Substitutions in an antibody Fv modeled against a DUF7344 domain

The binder covers a largely acidic surface of a DUF7344 domain-containing protein from Natrialbaceae, made up of short strands, an alanine-rich loop that joins two of them, and parts of the neighboring helices. All structures and binding outcomes here come from prediction, not measurement.

Target sequence: MRRCPIVDRDGVERCTCMVSDVFRLLANDRRRAVVAALEDAENDWRSVDELCKQVGTRTNTSPESAAVELHHIHLPQLEDCGVIEYDAASESVRYYHCELVSKVLTAVETSTTDCRLG

Starting Fv: VH: QVQLVQSGAEVKKPGSSVKVSCKASGGTFSNPVIHWVRQAPGQGLEWIGRINRSLGLTNYNQKFKGRATITADKSTSTAYMELSSLRSEDTAVYYCARYGSPFEGPFDYWGQGTLVTVSS VL: QIQLTQSPSSLSASVGDRVTITCSASSSVSRIYWYQQKPGKAPKAWIYYTSNLQSGVPSRFSGSGSGTDYTLTISSLQPEDFATYYCQQADYDDFTFGGGTKVEIK

In silico complex, binder last:
Amino acid sequence: MRRCPIVDRDGVERCTCMVSDVFRLLANDRRRAVVAALEDAENDWRSVDELCKQVGTRTNTSPESAAVELHHIHLPQLEDCGVIEYDAASESVRYYHCELVSKVLTAVETSTTDCRLG
Amino acid sequence: QVQLVQSGAEVKKPGSSVKVSCKASGGTFSNPVIHWVRQAPGQGLEWIGRINRSLGLTNYNQKFKGRATITADKSTSTAYMELSSLRSEDTAVYYCARYGSPFEGPFDYWGQGTLVTVSS
Amino acid sequence: QIQLTQSPSSLSASVGDRVTITCSASSSVSRIYWYQQKPGKAPKAWIYYTSNLQSGVPSRFSGSGSGTDYTLTISSLQPEDFATYYCQQADYDDFTFGGGTKVEIK
Repeated sequence: MRRCPIVDRDGVERCTCMVSDVFRLLANDRRRAVVAALEDAENDWRSVDELCKQVGTRTNTSPESAAVELHHIHLPQLEDCGVIEYDAASESVRYYHCELVSKVLTAVETSTTDCRLG
Repeated sequence: QVQLVQSGAEVKKPGSSVKVSCKASGGTFSNPVIHWVRQAPGQGLEWIGRINRSLGLTNYNQKFKGRATITADKSTSTAYMELSSLRSEDTAVYYCARYGSPFEGPFDYWGQGTLVTVSS
Repeated sequence: QIQLTQSPSSLSASVGDRVTITCSASSSVSRIYWYQQKPGKAPKAWIYYTSNLQSGVPSRFSGSGSGTDYTLTISSLQPEDFATYYCQQADYDDFTFGGGTKVEIK
């Protein structure tokens, strides 16, 4: 099974994320918006409220609606794959860079467009 | 410098309610999450719940069985914790607290505490 | 709800002693926070994410552990370290504190 290396918080490179897991994570358009917002961050950490605002902007939804989906759906799946770490005390997310995730997002952004049919 | 300032001590009868306030002073907090924690005399710390003031979302310790209500006023940077149906075992110092990011440049702030005494 | 058991509940030690406080969880947790509290004062965040010292915490303090077993160690106890120490776990909707360990001068 092919895997994507992730550098953990201790600086240790791990092969924790399988290629199939990355594609499963990124098959959801709202989850792609979440990951894109995390990729745009200047540092590895981001508050959930700032993440929700950015996701809301990308998906044209309210930050409050984005927060419900993040909490129940997206953060658990991203954490299970090892792409993020969630700190409930501060409601902050640490993003762990995975090159495959970044390249797939870039490929989607550069190789697709909004198709108008009417 | 940013501080958390709580309302003053209160003496309450059993069965009544108390509402404790917690206001950011000297600026604003970047992280919107405020926690409430209490400490009975001579005892340890007990988490009551939290509010994300930016999103309006709350989470509570099940032990309070809906007796606790945490709210916030975004315009005044003030959070509130209301505890209803007070009992003598609710006598405690009530703290609000903000945890900073655990990552880089974080700081952690606790209010000075509010003593609530429940007695007949 | 995850229960945290701290051991010992209290201890007496001399300046210069090595002190170890344990925090045992009823089921596996990913990380532990530690707080220091002096009498009449609010708690202070001391160690976050198991092993990271808060700003201003002396290097004689350390934290370690994983799974269900965590420790706070003071390598050479100083007069200002006499306090009560609490561990805490934080999971999405489940925040619990240990019962505390009071460190007293012998």

Binder residues carry the prefix H: (heavy chain) or L: (light chain), and target residues have none. Numbering is sequential along each chain. Each variant is made from and compared with the parent, the best design so far.

Variant 1 changes H:arginine 53 to leucine, H:serine 101 to asparagine and L:phenylalanine 95 to leucine. Of the old residues, only L:Phe95 makes steady contact, with Ala88 and Ala89. After these substitutions the predicted affinity is higher, and the variant becomes the parent. H:Asn101 rests against Trp45, while L:Leu95 only grazes Ala89. The new tryptophan contact may help, but the three effects cannot be separated.

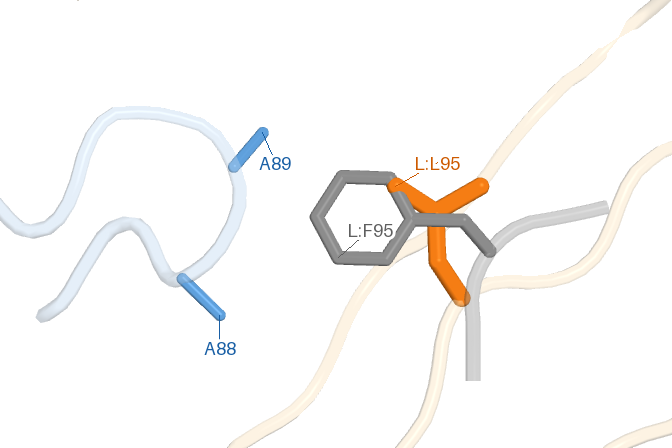
L:phenylalanine 95 (gray) to leucine (orange), beside target residues Ala88 and Ala89 (blue). These views use one predicted model apiece and draw its polar contacts as dashes; a bond that most other predictions lack is treated as absent in the text.

Variant 2 changes H:phenylalanine 103 to asparagine and L:arginine 31 to glutamine. The phenylalanine lies across Trp45, Glu85, Asp87, Ser92, Val93 and Arg94; the arginine pairs with Glu85 and Asp87 and hydrogen-bonds to the Tyr86 backbone. The substitutions leave the modeled hold on the target about as it was, and the parent stays. H:Asn103 contacts Trp45 and bonds to its backbone, L:Gln31 brushes Arg9, and L:Ala90 meets Ala88. These new contacts may offset the substantial losses.

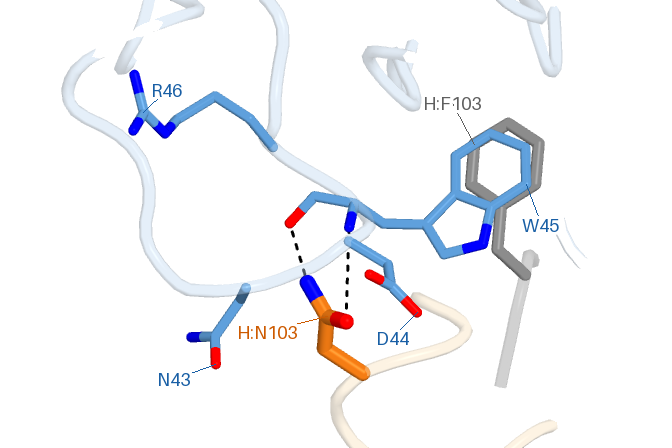
H:phenylalanine 103 to asparagine near Asp44, Trp45 and Arg46, with the parent overlaid on the variant's pose.

Variant 3 changes H:leucine 55 to phenylalanine, H:tyrosine 99 to phenylalanine and H:proline 102 to lysine. The leucine contacts Asp49 and Pro63, the tyrosine Ala89, and the proline Asp87, Ser90 and Ser92. This binder is predicted to engage the target far less tightly than the parent and is dropped. No reliable pose emerges, so contacts cannot identify the cause.

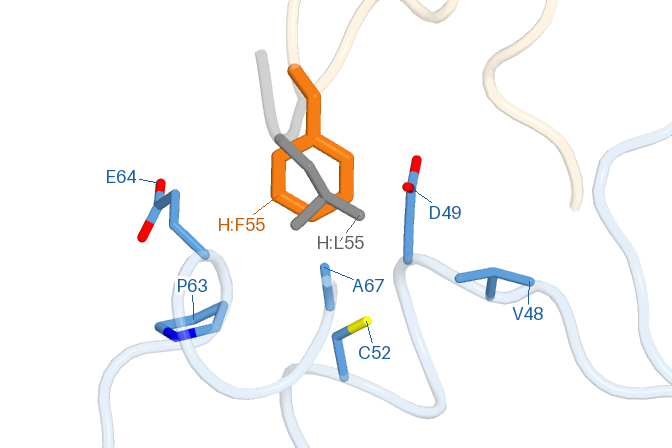
H:leucine 55 to phenylalanine, with Asp49, Cys52 and Pro63.

Variant 4 changes H:proline 106 to glycine, at a CDR-H3 position with no steady target contact. Its computed binding surpasses that of the parent, which it replaces. The glycine makes no steady contact either, and L:Tyr49 loses its hold on Glu85. The contacts do not explain the gain, though a more flexible backbone may let the loop settle better.

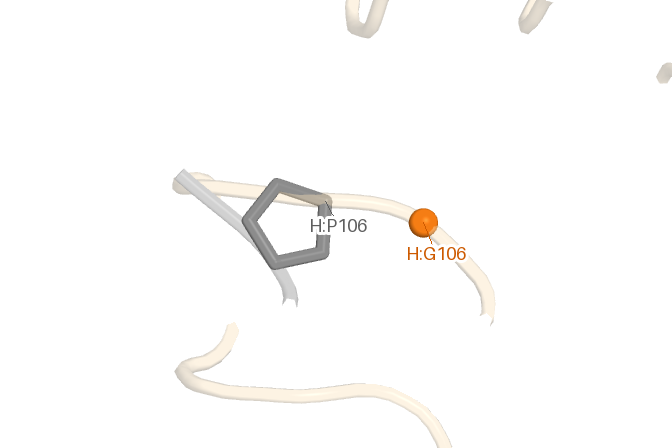
H:proline 106 to glycine, with the parent overlaid on the variant's pose.

Variant 5 changes H:leucine 57 to threonine and H:phenylalanine 107 to glutamine. The leucine grazes Glu64 and Ala67, and the phenylalanine has no lasting contact. When the pair is modeled, the complex is stabilized, and both are carried forward. H:Thr57 only brushes Ala67 and H:Gln107 stays off the target, but H:Asn101 and H:Glu104 gain contact with Trp45 as H:Pro102 shifts from Trp45 to Asp87. The benefit may therefore come indirectly, through a reseated CDR-H3.

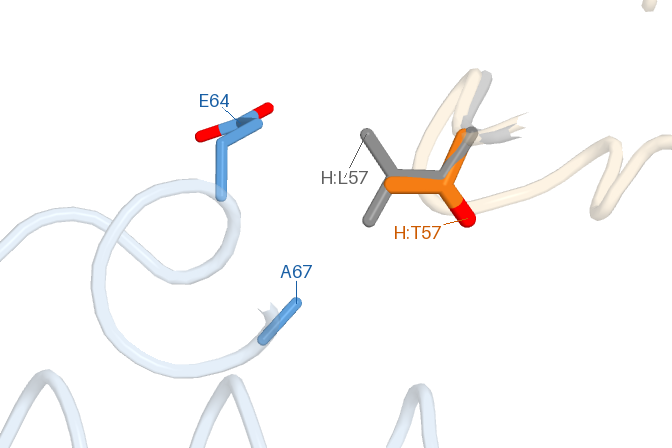
H:leucine 57 to threonine, with Glu64 and Ala67.

Variant 6 changes L:aspartate 91, which lightly touches Ala88, to tyrosine. Its affinity is estimated to be close to that of the parent, which is retained. The tyrosine only skims Glu79 and Ala88, suggesting that neither side chain contributes much.

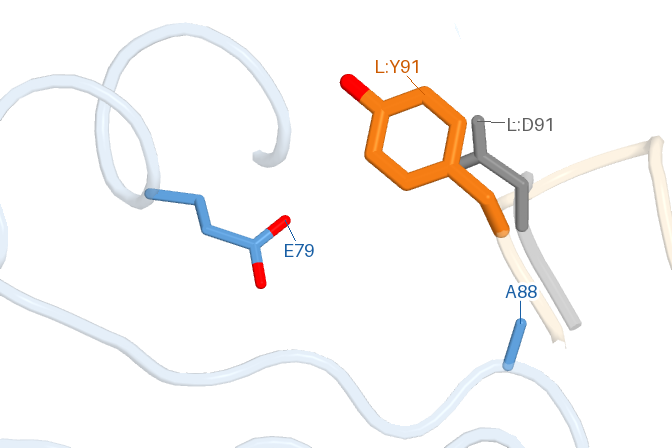
L:aspartate 91 to tyrosine, with Glu79 and Ala88.

Variant 7 changes H:arginine 50 to tryptophan, H:glycine 100 to arginine and H:phenylalanine 103 to glutamate. H:Arg50 forms a salt bridge with Glu91, H:Gly100 grazes Asp87 and Ser90, and H:Phe103 covers the strands. After these substitutions the predicted affinity is much lower, and the parent stays. The binder cannot be placed with confidence. Removing the salt bridge, crowding the loop and bringing an acid near Glu85 and Asp87 are all plausible causes.

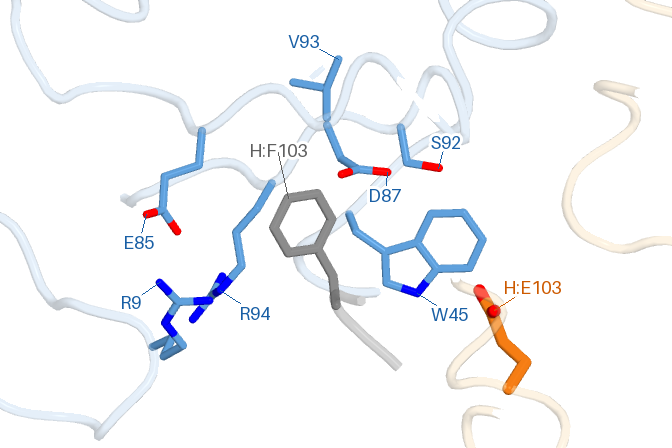
H:phenylalanine 103 to glutamate near Trp45, Glu85 and Asp87, with the variant overlaid on the parent's pose.

Variant 8 changes H:threonine 57 to aspartate and L:alanine 90 to methionine. The threonine brushes Ala67, and the alanine Ala88 and Ala89. The pair leaves the modeled hold much looser and is not kept. H:Asp57 sits near Glu91, L:Met90 presses against Ala89, and the hydrogen bond from L:Asp93 to His71 is lost. Repulsion between the acids, added bulk at the loop, or both may be responsible.

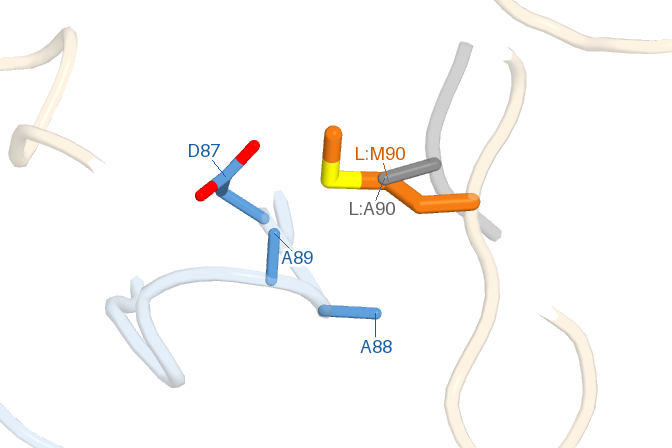
L:alanine 90 to methionine, with Asp87, Ala88 and Ala89.

Variant 9 changes H:leucine 55, now nestled against Asp49, Cys52 and Pro63, to histidine. This binder is expected to engage the target far less tightly than the parent and is set aside. The histidine leaves that patch for Ala67, H:Arg50 loses its packing against Glu91, and L:Arg31 loses a salt bridge to Glu79. The patch appears to suit an aliphatic side chain better than a polar ring.

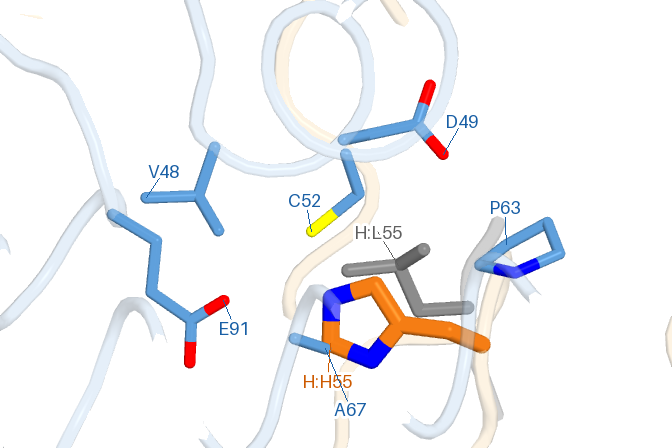
H:leucine 55 to histidine, with Asp49, Cys52, Pro63 and Ala67.

Variant 10 changes H:tyrosine 99 to phenylalanine, L:tyrosine 49 to threonine and L:tyrosine 92 to aspartate. H:Tyr99 contacts Ala89, and L:Tyr49 touches Arg9 and bonds to Glu85. L:Tyr92 lies against His71, Leu75, Pro76 and Tyr86, bonding to Glu79 and the Leu75 backbone. Computed binding trails that of the parent, which stays. H:Phe99 keeps Ala89, but L:Thr49 loses contact and L:Asp92 only grazes Ala88. Loss of the L:Tyr92 network is a likely cause, although it is not isolated.

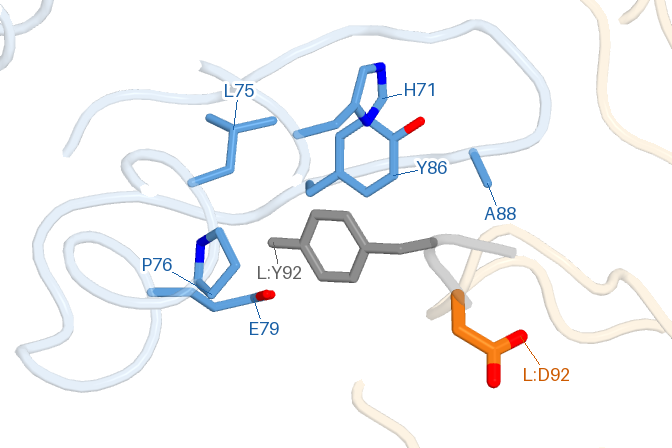
L:tyrosine 92 to aspartate, with His71, Leu75, Pro76, Glu79 and Tyr86.

Variant 11 changes H:phenylalanine 103, on the strands, to serine and L:alanine 90, just touching Ala88 and Ala89, to phenylalanine. In the model the complex is strongly destabilized, and neither substitution is kept. H:Ser103 retains only Trp45, while L:Phe90 presses on both alanines. Lost coverage of the strands and crowding at the loop may each contribute.

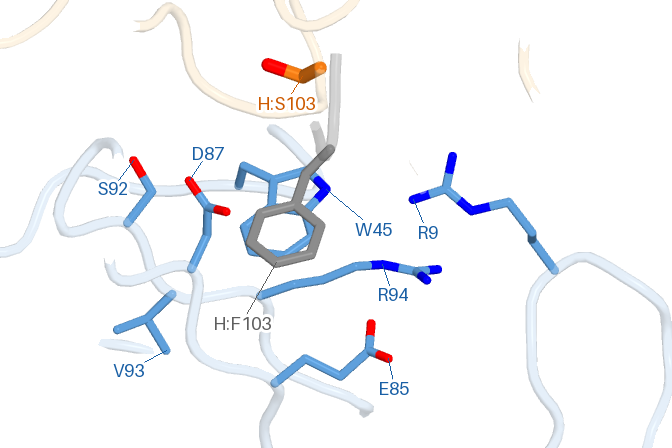
H:phenylalanine 103 to serine, with Trp45, Glu85, Asp87 and Arg94.

Variant 12 changes H:leucine 55 to tyrosine, H:glycine 100 to threonine and L:tyrosine 49 to glutamine. The leucine contacts Asp49, Cys52 and Pro63, the glycine skims Asp87 and Ser90, and L:Tyr49 meets Arg9 and Glu85. Affinity is estimated to be far lower than that of the parent, which is retained. H:Tyr55 keeps the patch and bonds to the Asp49 backbone, H:Thr100 remains marginal, and L:Gln49 bonds to Arg9. However, H:Arg50 and H:Ser54 lose packing and L:Asp93 loses its bond to His71, so the larger heavy-chain residues may displace the binder.

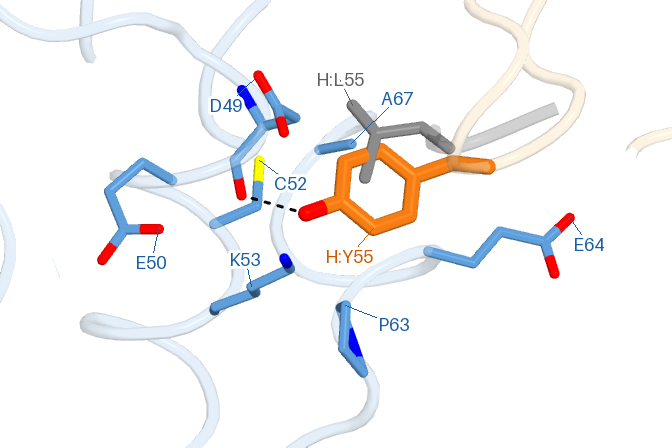
H:leucine 55 to tyrosine, with Asp49, Cys52, Lys53 and Pro63.

Variant 13 changes H:tyrosine 99, which rests on Ala89, to glutamate. After this substitution the predicted affinity is much lower, and the variant is discarded. There is no dependable pose to inspect, but a charge is probably costly to bury against an alanine flanked by Asp87 and Glu91.

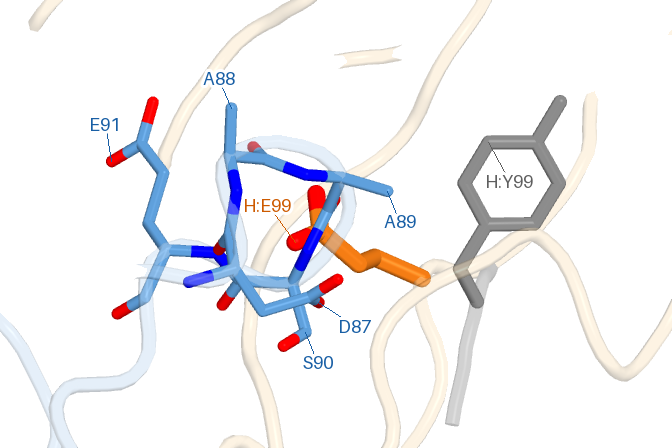
H:tyrosine 99 to glutamate near Asp87, Ala89 and Glu91, with the variant overlaid on the parent's pose.

Variant 14 changes H:asparagine 59, which grazes His71 and Glu91, to phenylalanine and the strand-covering H:phenylalanine 103 to serine. The pair leaves the modeled hold looser, and the parent stays. H:Phe59 gains His71, but L:Tyr92 and L:Asp93 lose it, and H:Ser103 scarcely reaches Trp45. The new ring seems to replace existing contacts without making up for the one removed.

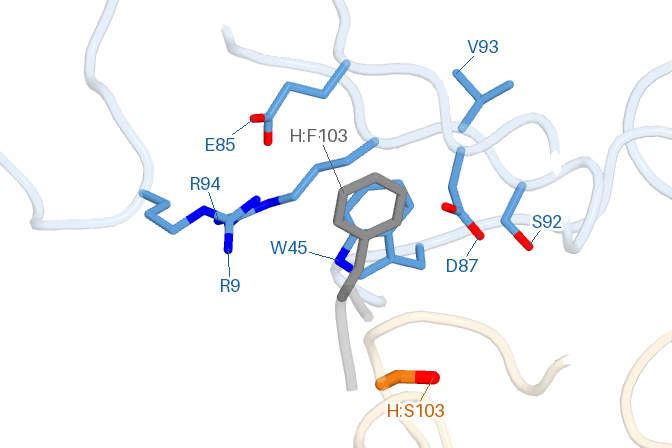
H:phenylalanine 103 to serine, with Trp45, Ser92, Val93 and Arg94.

Variant 15 changes H:arginine 50, the partner of Glu91, to tyrosine and H:phenylalanine 103, on the strands around Trp45, to lysine. This binder is predicted to engage the target far less tightly than the parent and is dropped. Its pose is uncertain. Like variant 7, it removes both the salt bridge and the ring, which may explain the similar result.

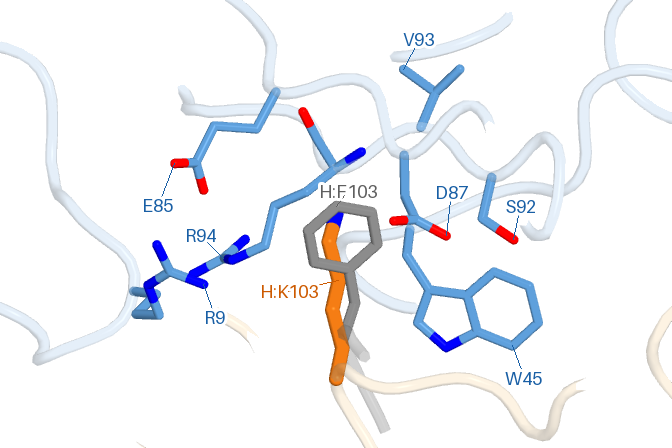
H:phenylalanine 103 to lysine near Trp45, Glu85 and Arg94, with the variant overlaid on the parent's pose.

Variant 16 changes L:tyrosine 49, which touches Arg9 and bonds to Glu85, to arginine. Computed binding resembles that of the parent, which is kept. The arginine forms a salt bridge with Glu85, apparently an even exchange for the tyrosine's contacts.

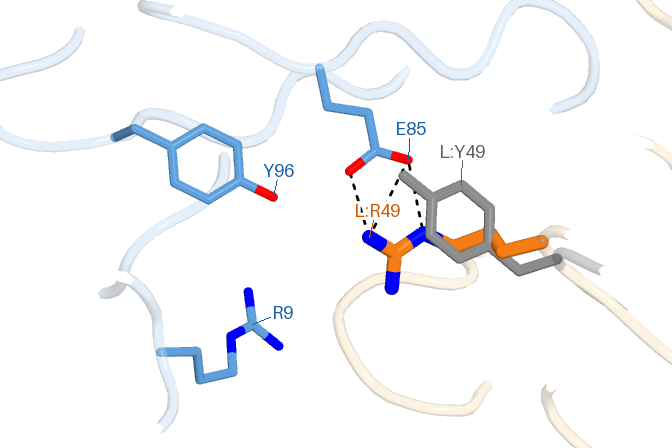
L:tyrosine 49 to arginine, with Arg9, Glu85 and Tyr96.

Variant 17 changes H:asparagine 59 to aspartate and L:arginine 31 to glycine. The asparagine brushes His71 and Glu91, while the arginine pairs with Glu79 and bonds to the Tyr86 backbone. When these substitutions are modeled, the complex is strongly destabilized, and the parent stays. H:Asp59 lies near Glu91, and L:Gly31 makes no steady contact. Because glutamine at L:31 is tolerated in variant 2, charge repulsion or an effect specific to glycine seems likelier than loss of the arginine alone.

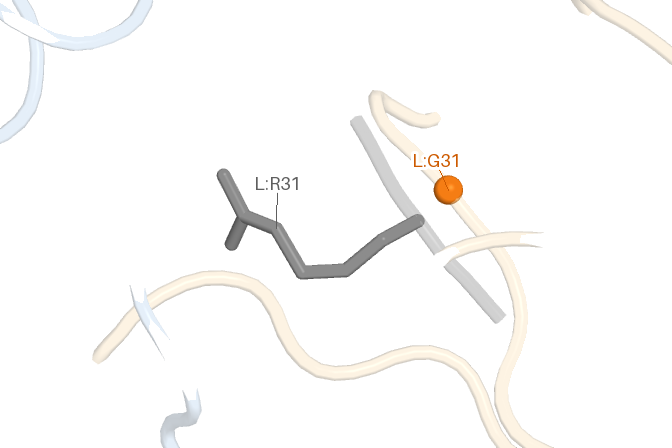
L:arginine 31 to glycine, with the parent overlaid on the variant's pose.

The best design overall is variant 5, which has a confidently modeled interface and is predicted to bind far better than the starting Fv. It carries H:Leu53, H:Thr57, H:Asn101, H:Gly106, H:Gln107 and L:Leu95.

Final Fv: VH: QVQLVQSGAEVKKPGSSVKVSCKASGGTFSNPVIHWVRQAPGQGLEWIGRINLSLGTTNYNQKFKGRATITADKSTSTAYMELSSLRSEDTAVYYCARYGNPFEGGQDYWGQGTLVTVSS VL: QIQLTQSPSSLSASVGDRVTITCSASSSVSRIYWYQQKPGKAPKAWIYYTSNLQSGVPSRFSGSGSGTDYTLTISSLQPEDFATYYCQQADYDDLTFGGGTKVEIK

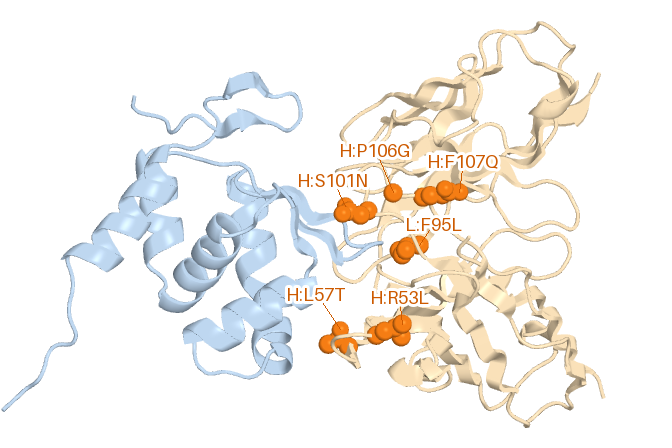
The final complex, with the target pale blue, the binder pale orange and side chains that differ from the start as orange spheres.

The predictions favor keeping the central contacts and adjusting their surroundings, notably with glycine at H:106. They favor leucine at H:55 against Cys52 and Pro63 and an aromatic ring at H:99 against Ala89, each supported by a single substitution. Combined substitutions point less directly to arginine at H:50 for Glu91, tyrosine at L:92 for the helix bearing Glu79, and phenylalanine at H:103 across the strands, although asparagine there is tolerated alongside L:Gln31. L:49 accepts arginine and L:91 accepts tyrosine. The predictions disfavor acids at H:57, H:59 and H:99 near the target's acid-flanked loop, rings at H:55, and larger side chains at H:100 and L:90, with the caution that most of these appear only in combination.